How does a small helical protein hold on to a surface that is both greasy and charged? The site on this target, an ABM domain-containing protein, combines aromatic and aliphatic side chains on its strands with helices rich in glutamate, lysine and arginine. A binder must cover the nonpolar patches without stranding polar groups that lose their water.

The target sequence: MIAVLFEAFPAEGKWDEYLDIAAELRPELSKLPGFIAIERFQSLTNPKKVLSLSFWQDESAISQWRAMEKHRIAQKQGRESVFEHYRLRVASVLRDYGMTEREQAPLDSQVIHNEQH

The starting design, a minibinder of 76 residues and three helices: SALFAIIMMVFFPFLIALADARERRRRGGSSSEEEKVLKIFERVYKKLKKRAEKEGGASLRLLREKRRRMRELASQ

This is the structural model for those sequences.
């Protein structure tokens, strides 16, 4: 499973437009093969920052495509200095567990949790 | 702009999905997944195009470039 972390700074006064576009596109993104989930977060300490967090089933080819696209994006000029900055991270999810989803929890945490039930 | 940021964020999922669909095809899967990714991309492109035409400038150029890139990748 791959996690994609996209940080961006939508222009001030454009939050409603950002949310409207995101809502319009979510049904289409959810149809993509390998799509798991996406959610967007606003930073509490910097309310101008949005994090888009998404999860995907496959991982191996992604880093090659991302490196090529990142290089091409970095060559763009001028207009990015006028727009808000962005940053993209791609991560492999090593473990995925919660309070009820315990299969991937660490072994000692699984034992402690079961004894408390 | 908000639109420029969205185009950047949205294009990346399509690169992921296309790359993964190609990898599955190379492992003996169907080409129908690649076609589905491109079909979904065209629907998203049409929705974003309306907004990009009103804004113009960098957002419209970015959107057209990303569509061209997707078509180039699909033809390989």
């Amino acid at each position: 499973m791959i996690a994609v972390l996209f940080e961006a700074f939508p222009a001030e006064g454009k939050w409603d437009e950002y949310l409207d576009i995101a809502a319009e596109l979510r049904p289409e993104l959810s149809k993509l093969p390998g799509f798991i989930a996406i959610e967007r977060f606003q930073s509490l300490t910097n309310p101008k920052k949005v994090l888009s967090l998404s999860f995907w089933q496959d991982e191996s080819a992604i880093s090659q495509w991302r490196a090529m696209e990142k290089h091409r994006i970095a060559q763009k000029q001028g207009r990015e200095s006028v727009f808000e900055h962005y940053r993209l991270r791609v991560a492999s999810v090593l473990r995925d567990y919660g309070m009820t989803e315990r299969e991937q929890a660490p072994l000692d945490s699984q034992v402690i949790h079961n004894e408390q039930h | 702009s908000a639109l420029f940021a969205i185009i950047m964020m949205v294009f990346f999922p399509f690169l992921i999905a296309l790359a993964d669909a190609r990898e599955r095809r190379r492992r003996g899967g169907s080409s129908s997944e690649e076609e589905k990714v491109l079909k979904i991309f065209e629907r998203v492109y049409k929705k974003l195009k309306k907004r990009a035409e009103k804004e113009g400038g960098a957002s419209l150029r970015l959107l057209r470039e990303k569509r061209r890139r997707m078509r180039e990748l699909a033809s390989q």

All structures and binding effects here are computed estimates that only experiment could confirm. Each trial edits the best binder so far, called the parent.

How does the variant with D20G and R69D stack up against the parent on binding?

Prediction: ahead of it. Binder Asp20 sits close to target Asp58, and glycine removes that like-charge pairing. On the third helix, binder Arg69 faces target Arg72, and the aspartate replacing it rests against that arginine. Relief of repulsion is a plausible explanation, though neither edit is tested alone. Both are carried forward.

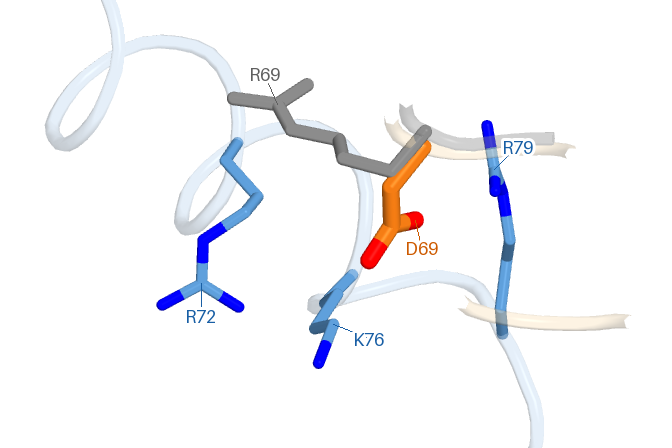
R69D near target Arg72, Lys76 and Arg79, with the old side chain in gray, the new one in orange and target residues in blue. The close-ups each come from a single predicted structure, whose polar contacts are dashed; the text goes by what most predictions agree on, which may be fewer bonds.

Would I16Y with A17L disrupt binding?

Prediction: yes, binding is weakened. Binder Ile16, on the first helix, nestles against target Val4, Trp56 and Trp65. Tyrosine leaves the first two, reaching target Ile2, Ala61, Ile62 and the Asp58 backbone. Binder Leu17 keeps target Leu32 and adds Trp56. The larger pair may fit this hollow less well despite its new contacts, and the parent stays.

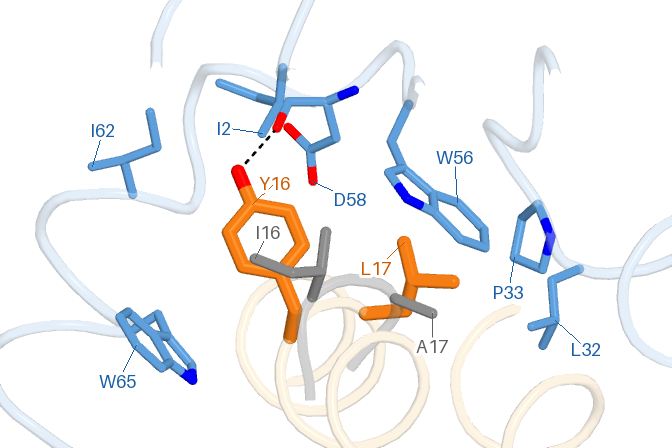
I16Y and A17L among target Ile2, Leu32, Trp56, Asp58 and Trp65.

Does I16S with R43Y improve binding?

Prediction: no, it makes binding far worse. Of the isoleucine's partners, serine retains only target Trp56. On the second helix, tyrosine still lies against target Glu28 but cannot form the arginine's salt bridge. The whole pose shifts, and either loss could be responsible.

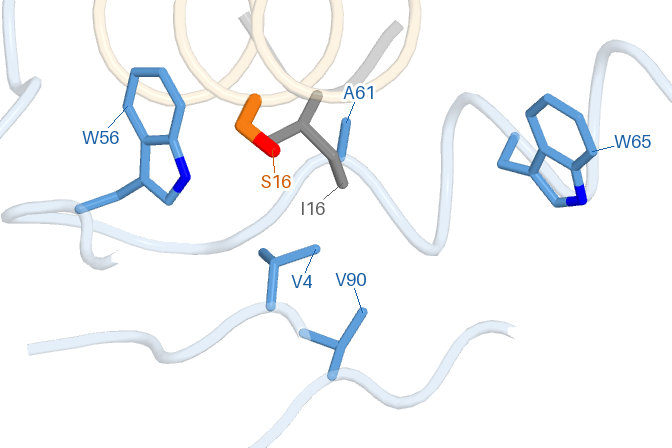
I16S beside target Val4, Trp56 and Trp65.

Does the variant with L48F and E55K gain or lose affinity?

Prediction: it loses affinity. Phenylalanine keeps the leucine's contact with target Leu25 and adds Ile21, but the binder's first helix loses touch with Ile21 and Ala22, perhaps through crowding. At binder position 55, lysine merely trades a like-charge neighbour, target Glu17, for another, Lys14.

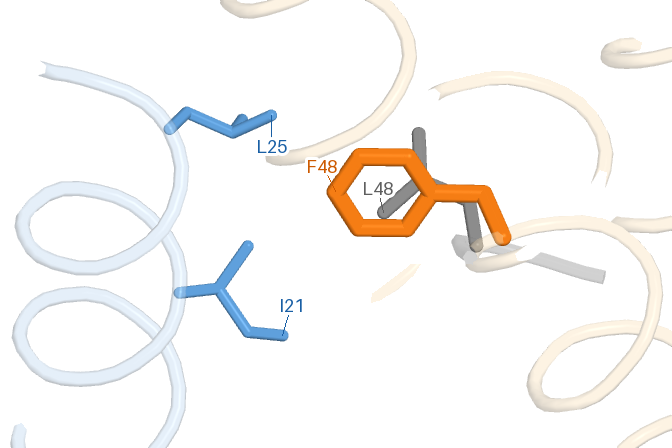
L48F next to target Ile21 and Leu25.

Does V44H with D69W give the target a stronger partner than the parent?

Prediction: no, a much weaker one. Histidine meets the same target residues as valine, Leu25 and Glu28, with a larger and more polar group. Tryptophan spreads beyond target Arg72 onto Met68 and His71. The pose shifts and contacts near the binder's N-terminus disappear, suggesting that the added bulk is hard to accommodate.

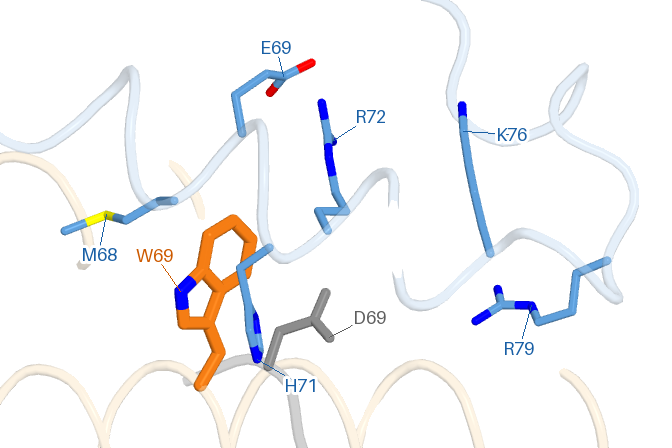
D69W alongside target Met68, His71 and Arg72.

Suppose we need a binder at least as good as the parent. Does M9E with K47H clear that bar?

Prediction: yes, and surpasses it. Binder Met9 lies against target Phe6, Tyr18, Val50 and Ser52. Glutamate still touches Phe6, but also hydrogen-bonds to Tyr18 and Ser52 and forms a salt bridge with target Arg40. Such partners can repay the cost of taking a carboxylate out of water. Binder His47 gives up the lysine's salt bridge with target Glu28 and hydrogen-bonds to Glu24. Both edits join the parent.

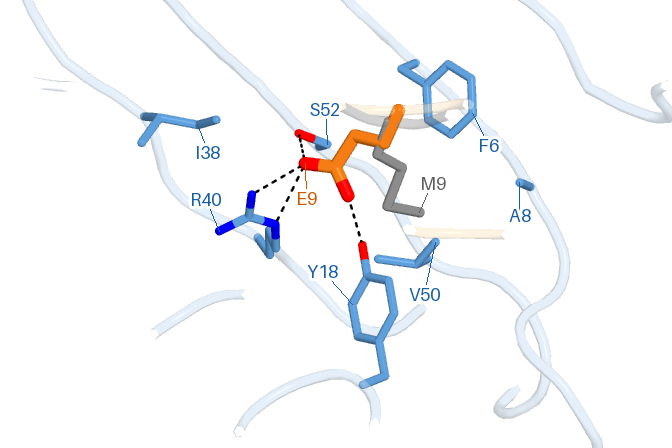
M9E among target Phe6, Tyr18, Arg40 and Ser52.

Where does the variant with L15G and K66R stand against the parent?

Prediction: roughly level. Binder Leu15 only grazes target Trp65, Met68 and Glu69, so glycine has little to lose. Arginine at binder position 66 repeats the lysine's pattern, pairing with target Glu84 while sitting near the positive Arg72 and Lys76. Neither edit is kept.

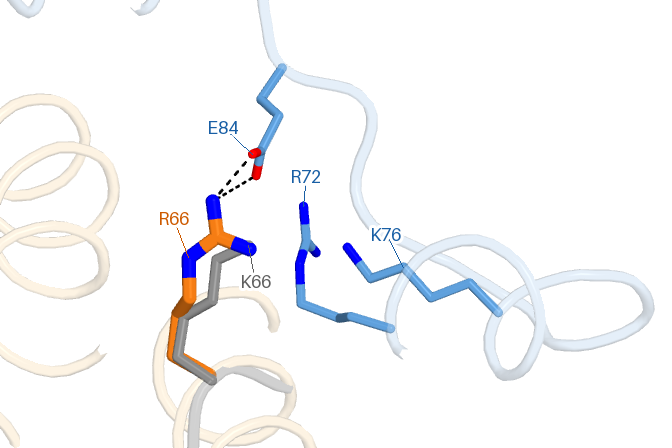
K66R near target Arg72, Lys76 and Glu84.

Would L63V with D69R disrupt binding?

Prediction: no, binding looks undisturbed. Neither residue at binder position 63 has a steady contact with the target. Binder Asp69 by now forms salt bridges with target Arg72 and Lys76; arginine forfeits these, but rests on Arg72 and hydrogen-bonds to the Met68 backbone. A negative charge here therefore seems dispensable, which cautions against crediting R69D for the first trial. The parent is retained.

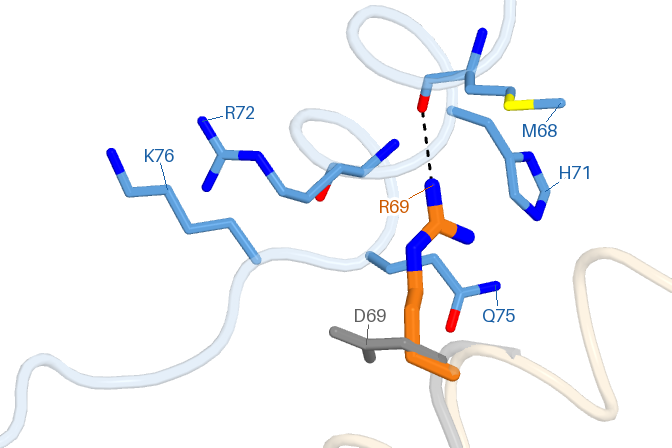
D69R beside target Met68, Arg72 and Lys76.

Does P13M with R51H improve binding?

Prediction: yes. Binder Pro13 touches only target Trp56, whereas flexible methionine extends to Leu29, Phe35 and Ile38 as well, apparently filling a hydrophobic pocket. Replacing proline also restores a backbone NH to the helix. Binder His51 stays on target Ile21 and exchanges a salt bridge with Glu24 for a hydrogen bond. The binder's N-terminus also gains backbone hydrogen bonds with target Pro10 and Glu84. The pair is carried forward and shares the credit.

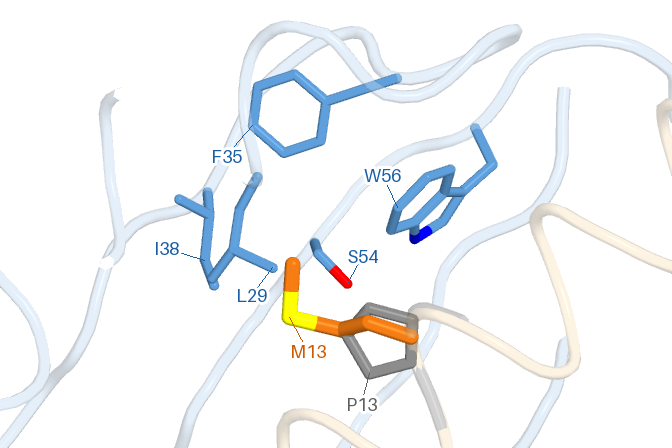
P13M among target Leu29, Phe35, Ile38 and Trp56.

With A17R and E65D, is affinity gained or lost?

Prediction: it is lost. Arginine adds to the alanine's contact with target Leu32, reaching Trp56, the Pro33 and Gln57 backbones, and Asp58, with which it forms a salt bridge. But shortening binder Glu65 on the third helix breaks its contacts with target Glu80 and Ser81, leaving only the Lys76 salt bridge. That loss may outweigh the gains, or position 17 may prefer a small residue.

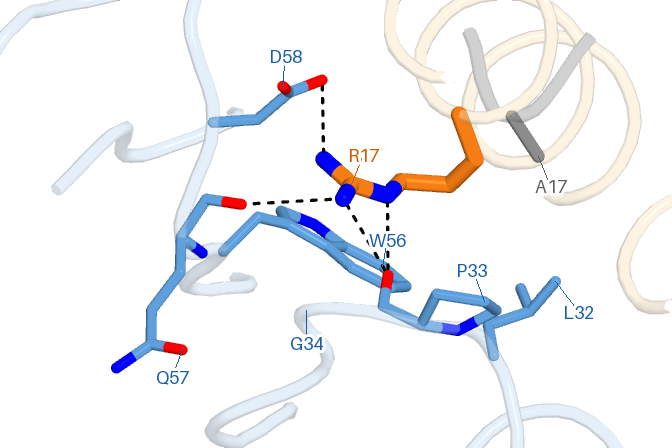
A17R near target Leu32, Pro33, Trp56, Gln57 and Asp58.

Would L15Y with H47D make a stronger partner for the target?

Prediction: no, a weaker one. Tyrosine turns the leucine's glancing touch into packing against target Trp65, Met68 and Glu69, with hydrogen bonds to the latter two. Aspartate, however, replaces the histidine's hydrogen bond to target Glu24 with a like-charge approach and loses Leu25. Repulsion from this acidic helix is a likely contributor.

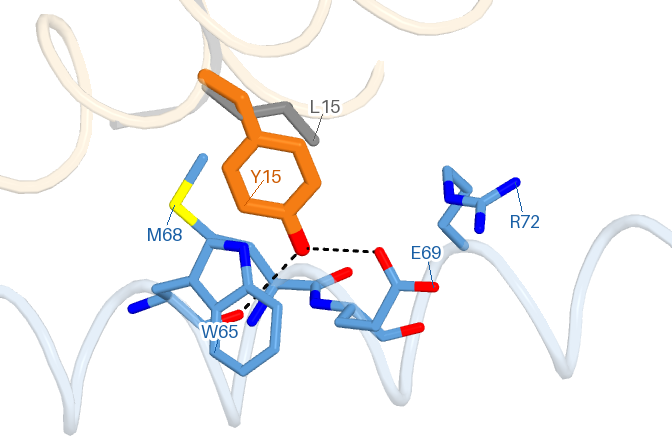
L15Y against target Trp65, Met68 and Glu69.

Is the variant with E65W and D69Y at least as good as the parent?

Prediction: no, it falls short. Tryptophan exchanges the glutamate's ties to target Lys76, Glu80 and Ser81 for contact with Val82. Tyrosine finds no lasting partner where aspartate had target Arg72 and Lys76. Aromatic rings seem poor substitutes along this charged stretch.

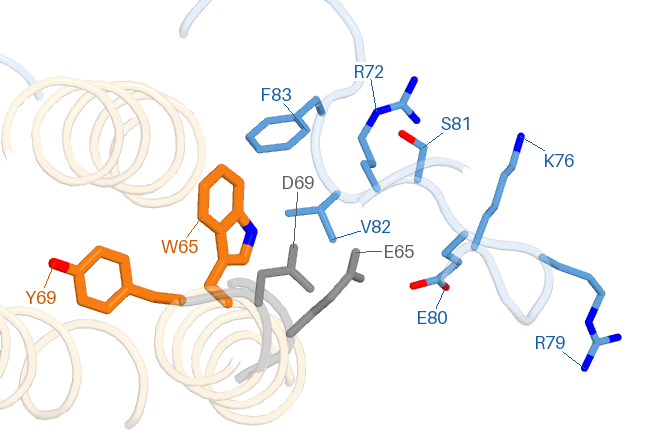
E65W and D69Y near target Arg72, Lys76, Ser81 and Val82.

How does F4N with F12H compare with the parent?

Prediction: about even. Asparagine leaves target Phe83 and Tyr86 but hydrogen-bonds to Glu84. Histidine preserves the phenylalanine's packing on target Phe6, Tyr86 and Leu88 and adds a hydrogen bond to Tyr86. The polar bonds may offset the lost nonpolar surface, and the edits are not adopted.

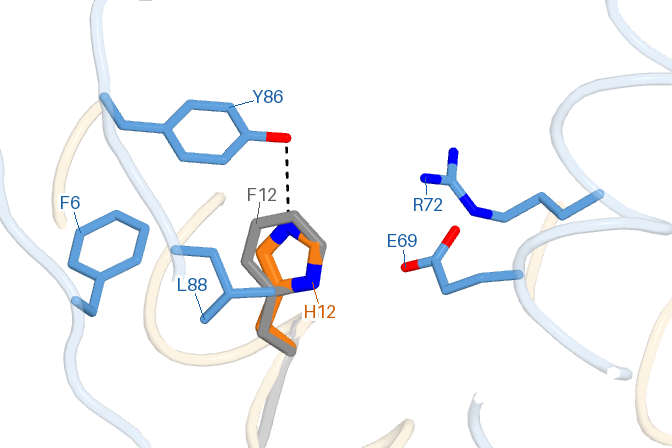
F12H among target Phe6, Tyr86 and Leu88.

Would A19P with L73F disrupt binding?

Prediction: yes, binding suffers. Binder Ala19 rests on target Gln64 and Trp65, and proline holds neither. Proline can distort a helix, which may explain why binder Ile16, Leu18 and Glu23 also lose contacts. Phenylalanine at binder position 73 adds target Trp65 to Met68 without rescuing the pair.

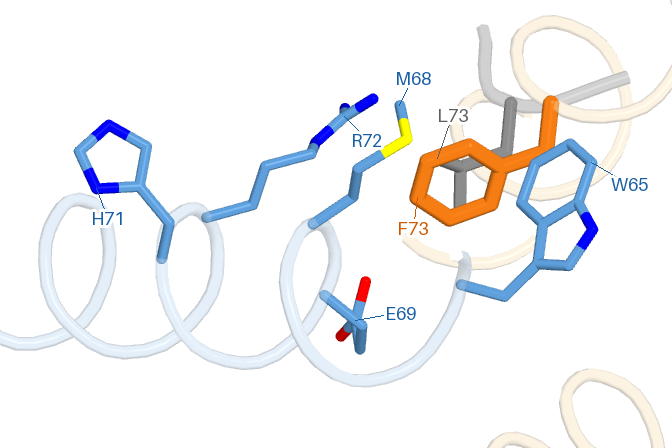
L73F beside target Trp65 and Met68.

Is binding improved by E9H with E65G?

Prediction: no, it gets worse. Histidine stays against target Phe6 and Ser52, but the hydrogen bonds to Tyr18 and Ser52 and the salt bridge with Arg40 vanish. Glycine loses target Lys76 and Ser81 and only brushes Glu80. With both polar networks removed at once, their shares cannot be separated.

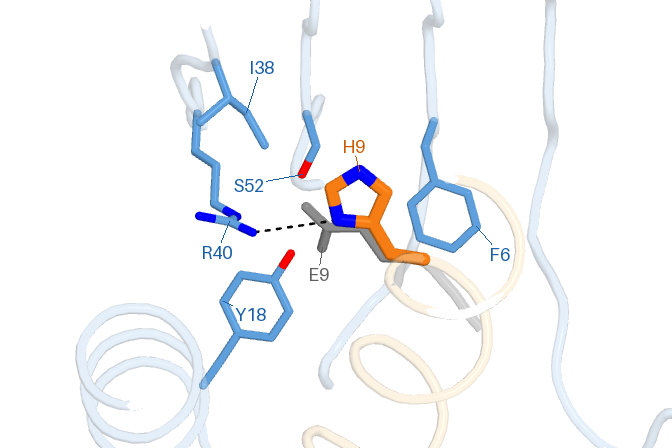
E9H among target Phe6, Tyr18, Arg40 and Ser52.

Does I6S with E9W raise or lower affinity?

Prediction: it lowers affinity sharply. Binder Ile6 covers target Tyr18, Ile21 and Ala22, a patch that serine scarcely reaches. Tryptophan contacts target Phe6, Leu29, Ile38 and Arg40 but makes none of the glutamate's polar bonds. Each edit appears to put the wrong chemistry in its niche.

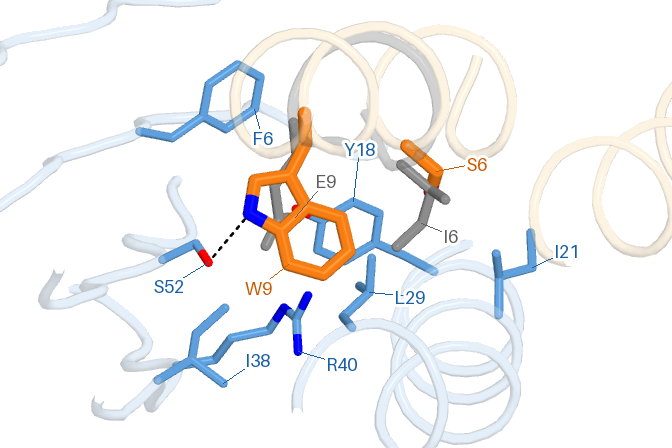
E9W and I6S near target Phe6, Tyr18, Ile21, Leu29, Ile38 and Arg40.

Does the target find a stronger partner in the variant with I6F and F11L?

Prediction: no, a weaker one. Phenylalanine at binder position 6 keeps the isoleucine's partners and adds target Leu25, while leucine at 11 largely withdraws from target Arg72. The binder's N-terminal backbone bonds to target Pro10 also go. Lost ring packing against the arginine or crowding at position 6 could be the cause; the contacts do not decide it.

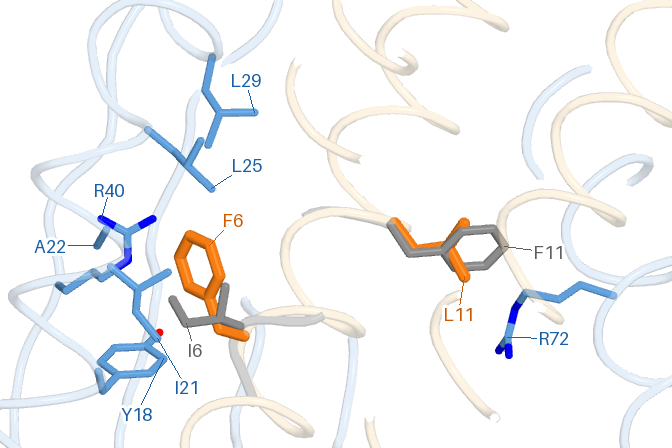
I6F and F11L near target Tyr18, Ile21, Ala22, Leu25 and Arg72.

If the parent sets the bar, does I16T with E23D reach it?

Prediction: yes, it matches it. Threonine, branched like isoleucine, loses target Ile2 but keeps Val4, Trp56 and Trp65, and hydrogen-bonds to Trp65. Set beside serine and tyrosine, this suggests that shape matters at binder position 16. Aspartate at 23 leaves target Gln64, stays on Ser60 and Ala61, and hydrogen-bonds to Ser60. The parent is unchanged.

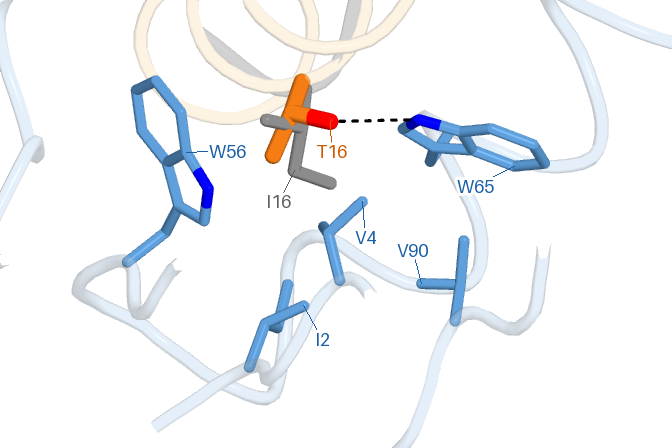
I16T among target Ile2, Val4, Trp56 and Trp65.

The best design overall carries M9E, P13M, D20G, K47H, R51H and R69D. It is predicted to bind far better than the start, with a confidently modelled interface.

Its sequence: SALFAIIMEVFFMFLIALAGARERRRRGGSSSEEEKVLKIFERVYKHLKKHAEKEGGASLRLLREKRRDMRELASQ

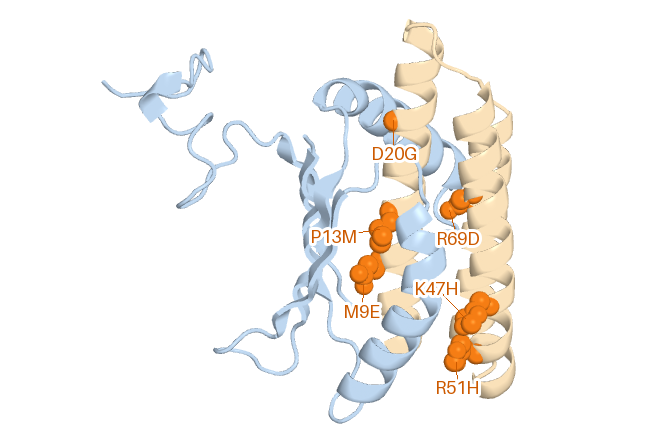
The final complex, with the target in pale blue, the binder in pale orange and side chains that differ from the start as orange spheres.

What, then, does this target want? Since the edits come in pairs, preferences at single positions remain inferences. On the binder's first helix, the predictions favor isoleucine at 6 against target Tyr18 and Ile21, a ring at 12 against Phe6 and Tyr86, methionine at 13 in the pocket by Phe35 and Ile38, and a compact branched residue at 16 between Val4, Trp56 and Trp65. Amid this packing they favor glutamate at binder position 9, paired with target Tyr18, Arg40 and Ser52.

On the second helix, they favor modest aliphatic residues at 44 and 48 over target Leu25, arginine at 43 for Glu28, and hydrogen-bond donors such as histidine at 47 and 51 for Glu24. On the third, they favor glutamate at 65, long enough to reach target Lys76 and Ser81, while 69 tolerates either charge.

The predictions argue against acids facing target Glu24 or Asp58, proline in the middle of the first helix, serine at binder positions 6 and 16, and large aromatic rings at 9, 16, 48, 65 and 69, even where those rings add contacts.